The binder in this story covers a patch on a BolA/IbaG family iron-sulfur metabolism protein from Betaproteobacteria, where a helical surface meets a neighboring strand. The patch mixes greasy side chains with charged ones and exposed backbone. All structures and binding outcomes here are predictions, with no experiments behind them.

Target sequence: MTSNDIKQSIIEKLECEFVEILGEDGAHFEGTIVSSLFEGLNRVKQHQLVFNALGDKMKSDIHALSMKTYTPNEWDQLKT

Starting binder, an 87-residue miniprotein: SSNEMIRELIERGVNLLKERLPSIDDGEYREFLKESIKEVESKKSLKEKKRAFLIIMSIITSVGKSEGLDEEFADQVKLLKDKIKSQ

Predicted complex (target, then binder):
Amino acid sequence: MTSNDIKQSIIEKLECEFVEILGEDGAHFEGTIVSSLFEGLNRVKQHQLVFNALGDKMKSDIHALSMKTYTPNEWDQLKT
Amino acid sequence: SSNEMIRELIERGVNLLKERLPSIDDGEYREFLKESIKEVESKKSLKEKKRAFLIIMSIITSVGKSEGLDEEFADQVKLLKDKIKSQ
């Protein structure tokens, strides 16, 4: 499974403004996910939403993905 | 047997969640742990318990390390998750 496979799996199930998945070793992946669907959710629920969207596609690789989640407003504030 | 080891590791993991629960200040994180315990304990087959447990451990690991919510606990959980995956 590649970084692009993970990215595509996320955007197929979860509407996102921005998704970046990095993983040069093909085994350990780090993600940045921005979605308005995260509004009103704390960090735990935001991560849960993404892992639930990945579902069975990530059975063998789920523990290899770490992520940071942002709402669009949070993401915009980081850019300033 | 492998199945007995997996059952023991899941039981150990559920106990870790129960022991950690009173120390959690963040209300939503605390509720997530409570619901996670219920979800794992509600599964009847070992296959479904393992699946639910690994997903929950992955969320805890990601939130604890990446968001800095509970880093030491995330490390404990990662070790247990890796042991279960190796069975």

Each candidate mutates the template, meaning the best design so far, and is compared with it.

## Candidate 1: positions 29 and 67

We begin with Tyr29Ser + Glu67Lys. The binder's Tyr29, in helix 2, rests on target Val44. Its Glu67, in helix 3, forms a salt bridge with target Arg43 and hydrogen bonds to His47 and the Thr69 backbone.

Introducing the pair is predicted to lower binding sharply, leaving no reliable pose. Lysine may be repelled by Arg43, but the loss of the tyrosine ring could also matter.

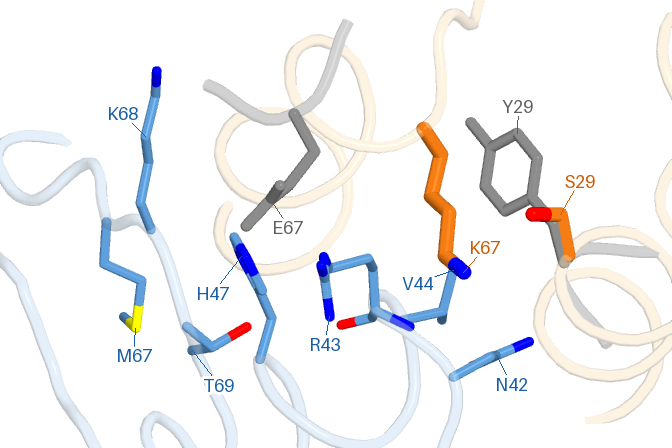
Tyr29Ser + Glu67Lys laid onto the template's pose near target Arg43, Val44 and His47, with old side chains gray, new ones orange and target residues blue. In every panel, a dashed line is a polar contact in that particular model; the discussion ignores those that don't recur across predictions.

## Candidate 2: positions 67 and 81

Glu67Leu + Lys81Phe replaces the same glutamate and a helix 4 lysine that touches target His63 and hydrogen bonds to its backbone.

This variant is a far worse predicted binder, with no convincing placement. Neither new side chain can make those polar bonds, though we cannot tell which loss counts.

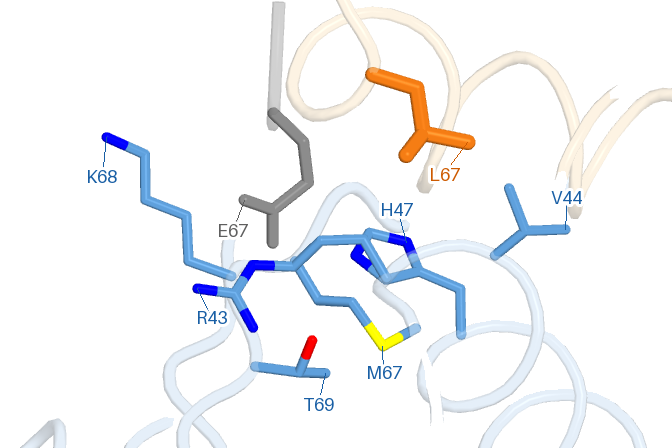
Glu67Leu laid onto the template's pose beside target Arg43, His47 and Thr69.

## Candidate 3: position 62

Ser62Thr adds a methyl group in helix 3. The serine lies against target Phe51 and hydrogen bonds to His47 and the Met67 backbone.

The model expects binding to fall steeply, and the pose becomes uncertain. Threonine keeps the hydroxyl, so the contacts offer no clear explanation for its effect on this template.

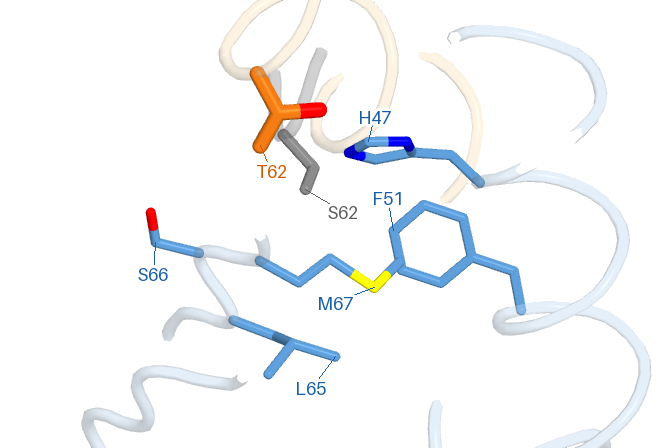
Ser62Thr near target His47, Phe51 and Met67.

## Candidate 4: positions 63 and 67

Val63Ala + Glu67Met trims a helix 3 valine nestled against target Val44 and His47, and removes the charge facing Arg43.

The combination badly hinders predicted binding, and no dependable pose emerges. Thinner packing, the missing salt bridge or both could be responsible.

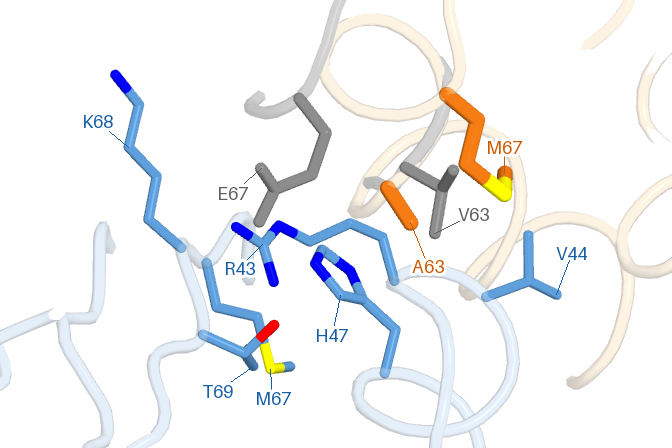
Val63Ala + Glu67Met laid onto the template's pose near target Arg43, Val44 and His47.

## Candidate 5: positions 59 and 67

Ile59Glu + Glu67Gln changes a helix 3 isoleucine that sits against target Gln48 and Phe51, along with Arg43's partner.

Introducing both is expected to lower binding greatly, and the binder's position is unresolved. Glutamine keeps glutamate's shape without its charge, while Glu59 would put a charge beside an aromatic ring. Either could be costly.

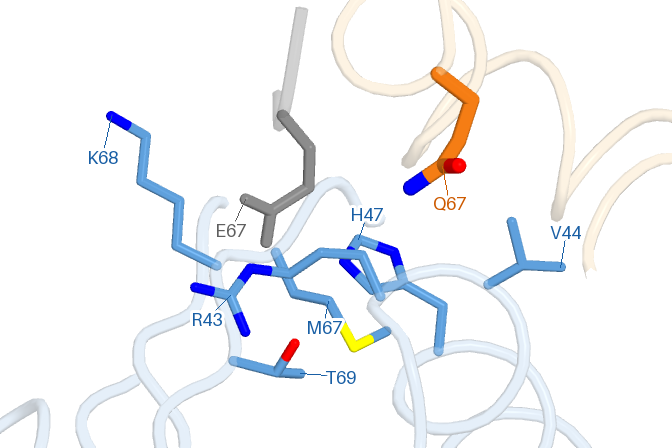
Glu67Gln laid onto the template's pose beside target Arg43, His47 and Thr69.

## Candidate 6: position 30

Arg30Gln swaps a helix 2 residue that has no lasting contact with the target.

The variant is predicted to bind about as well as the template. Gln30 also stays clear of the target, which probably explains the tolerance. The starting design remains the template.

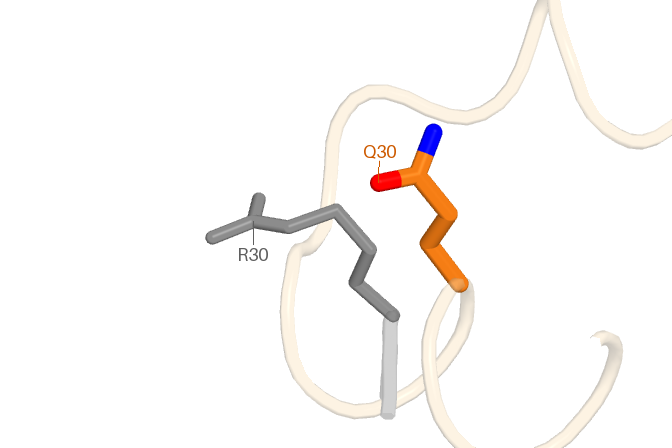
Arg30Gln, with no target residue close enough to draw.

## Candidate 7: position 66

Ser66Phe replaces a helix 3 serine that hydrogen bonds to the backbone of target Met67.

The model expects binding to fall. The new ring touches the target's own Ser66, but the hydrogen bond is gone and binder Glu67 stops packing against His47. A bulky nonpolar group seems a poor match for this polar spot.

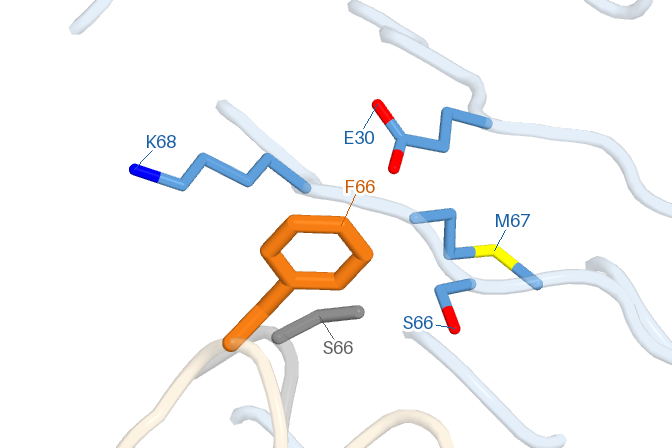
Binder Ser66Phe beside target Ser66, Met67 and Lys68.

## Candidate 8: positions 62 and 81

Ser62Leu + Lys81Leu replaces the serine bonded to target His47 and Met67, and the lysine bonded to the His63 backbone.

These mutations strongly hinder predicted binding and yield no trustworthy pose. Losing the hydroxyl at 62 is a plausible cause, although the lysine change may contribute.

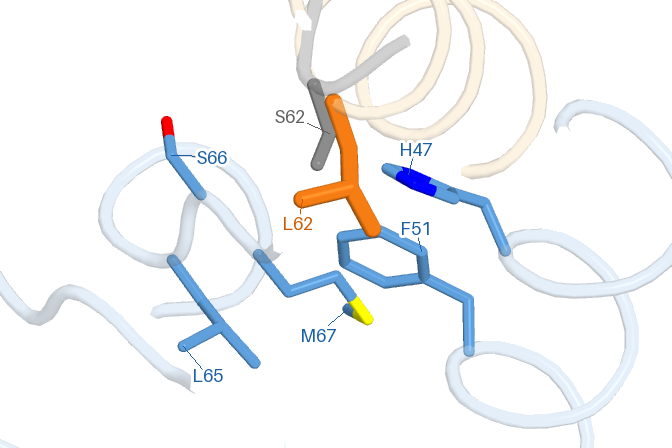
Ser62Leu laid onto the template's pose near target His47, Phe51 and Met67.

## Candidate 9: positions 26 and 58

In Asp26His + Ser58Ala, the helix 2 aspartate only grazes target Asn42, while the helix 3 serine lies against Phe51.

Introducing the pair is predicted to raise binding, and it becomes the template. His26 makes no persistent contact, and Ala58 stays on Phe51. Binder Lys65 now reaches target Ser66, while the binder's Tyr29 leaves Val44, its Ser66 loses the bond to Met67, and its Glu67 loses the bond to His47. Alanine may suit both the helix and the ring better than serine, but neither mutation is tested alone.

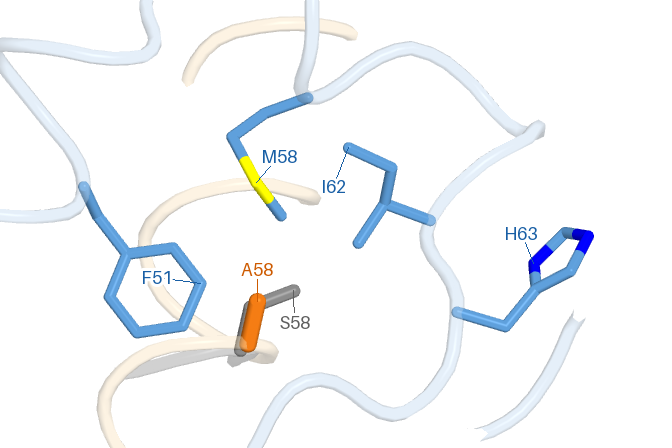
Ser58Ala near target Phe51 and Met58.

## Candidate 10: positions 30 and 66

Next comes Arg30Gln + Ser66Asp. Arg30 is still off the interface, and binder Ser66 now hydrogen bonds through its backbone to target Lys68.

This variant is a better predicted binder and takes over as the template. Asp66 forms salt bridges with target Arg43 and Lys68, and hydrogen bonds to His47 and Thr69. Gln30 makes no steady contact and was neutral alone on the earlier template, so the aspartate probably drives the gain. Its carboxylate fits well among positive charges and hydrogen bond donors.

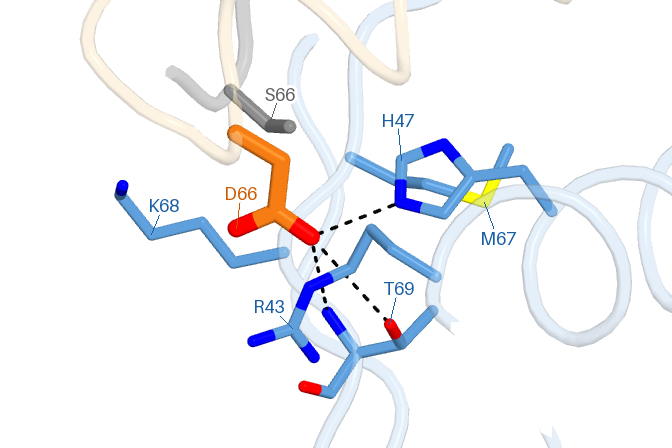
Ser66Asp among target Arg43, His47, Lys68 and Thr69.

## Candidate 11: position 58

Ala58Leu enlarges the side chain resting on target Phe51.

The model expects binding to hold. Leucine packs against the same ring, while binder Arg51 loses a hydrogen bond to the target's Met58 backbone. There appears to be room here but little reward for filling it, and Ala58 stays.

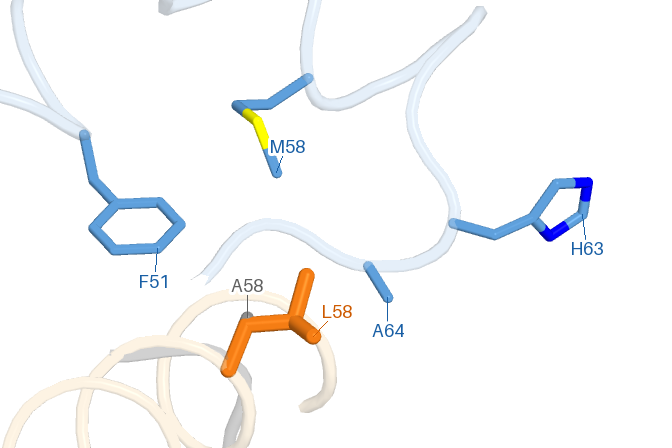
Ala58Leu near target Phe51, Met58 and His63.

## Candidate 12: position 67

Glu67Pro replaces the glutamate that still leans on target Arg43 and pairs with its charge.

The mutation severely hinders predicted binding. Pro67 has no stable contact, and neighboring Asp66 loses touch with target His47. Proline removes the salt bridge and, lacking a backbone NH, may also distort this part of helix 3.

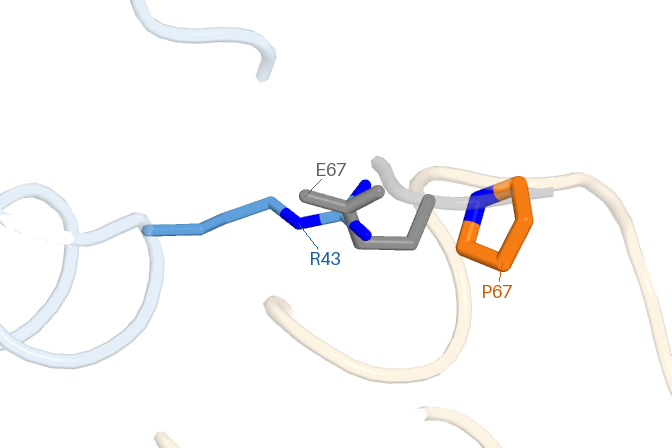
Glu67Pro beside target Arg43.

## Candidate 13: positions 59 and 81

Ile59Met + Lys81Asn changes the isoleucine on target Gln48 and Phe51, plus a lysine that no longer holds on to the target.

Introducing them is predicted to leave binding intact, and the template stands. Met59 keeps both contacts and adds His47, Asn81 stays disengaged, and binder Glu28 slips off target Asn42. Methionine probably preserves the nonpolar packing that isoleucine supplies.

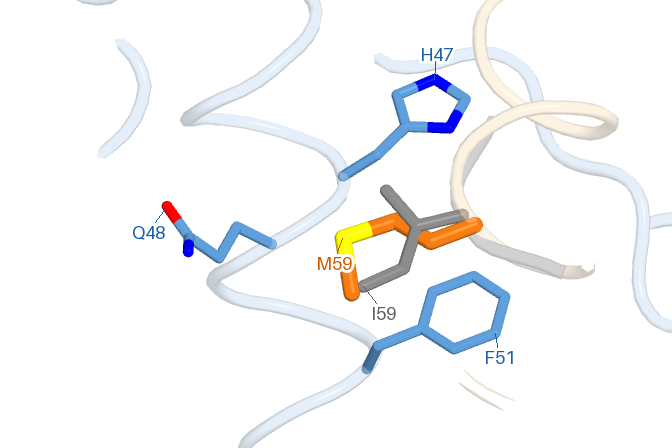
Ile59Met against target His47, Gln48 and Phe51.

## Candidate 14: position 35

Glu35Gln neutralizes a helix 2 residue that hydrogen bonds to target Gln48.

The variant is about as good a predicted binder as the template and is not carried forward. Gln35 makes the same bond, suggesting that this contact needs no charge.

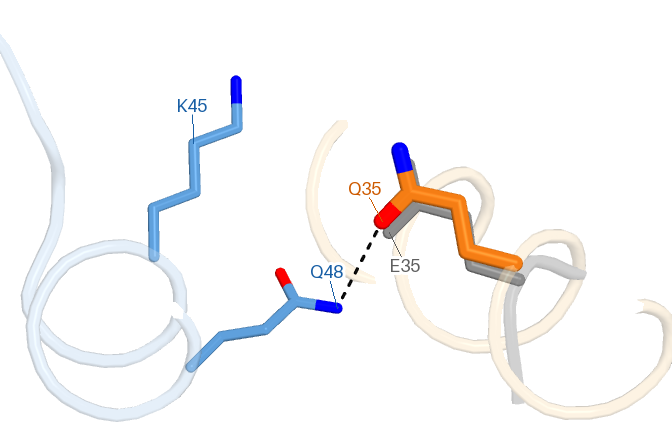
Glu35Gln near target Lys45 and Gln48.

## Candidate 15: position 62

Ser62Thr is tried on the current template. Here the serine touches target Phe51 and Ser66, and hydrogen bonds to His47 and the Met67 backbone.

The model expects binding to rise, making this the new template. Thr62 keeps the His47 bond and Phe51 packing but gives up the other contacts. Binder Ile55 now meets target Lys59, and binder Arg51 shifts its backbone bonding from target Met58 and Lys59 to Asp56.

The same mutation was very damaging in candidate 3, so context matters. Perhaps Asp66 now anchors the helix well enough for it to accommodate the methyl group, though the contacts do not settle this.

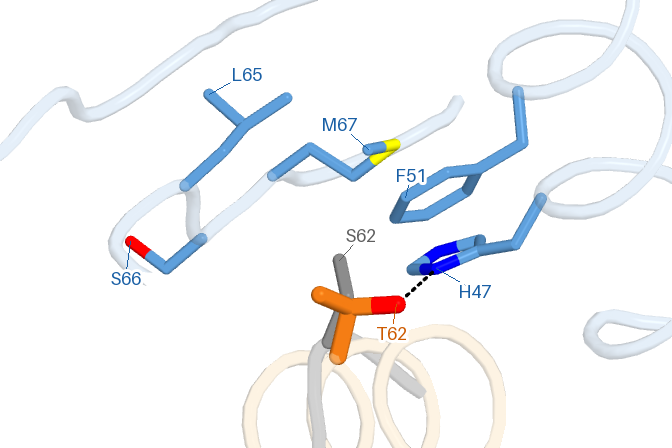
Ser62Thr near target His47, Phe51 and Met67.

## Candidate 16: positions 31 and 67

Glu31His + Glu67Tyr replaces glutamates that form salt bridges with target Lys45, from helix 2, and Arg43, from helix 3.

The pair greatly hinders predicted binding, leaving no credible pose. Losing negative charge opposite a positive surface is the likely reason, but the mutations cannot be separated.

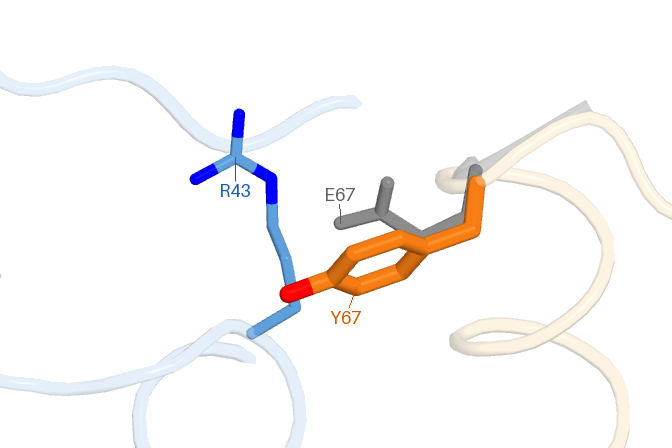
Glu67Tyr beside target Arg43.

## What the target wants

The best design is candidate 15, which carries Asp26His + Arg30Gln + Ser58Ala + Ser62Thr + Ser66Asp. It is predicted to bind far better than the start, with a confidently modelled interface.

Final sequence: SSNEMIRELIERGVNLLKERLPSIDHGEYQEFLKESIKEVESKKSLKEKKRAFLIIMAIITTVGKDEGLDEEFADQVKLLKDKIKSQ

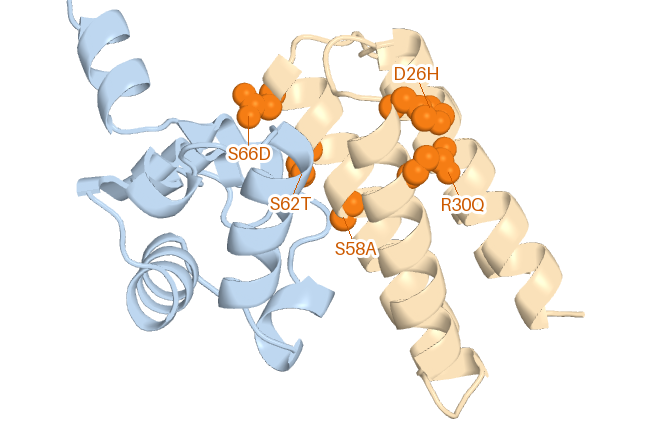
The final complex, with the target pale blue, the binder pale orange and mutated side chains as orange spheres.

The predictions favor an interface carried by helix 3, with Asp66 and Glu67 facing the target's Arg43, His47 and Lys68 region. Every candidate that replaces Glu67 fares far worse, although only proline is tested alone. Position 62 appears to want a small hydroxyl side chain for target His47, with threonine preferred only in the later template.

Nonpolar binder residues cover target Val44 and Phe51: alanine or leucine at 58, isoleucine or methionine at 59, and Val63, supported by Phe32. At the edges, binder Glu31 pairs with target Lys45 and binder Arg51 with target Asp56. Positions 30 and 35 tolerate glutamine.

The predictions argue against an aromatic ring at 66 and against proline or loss of charge at 67. More tentatively, since these come only from paired mutations, they discourage a charge at 59, leucine at 62 and a smaller side chain at 63.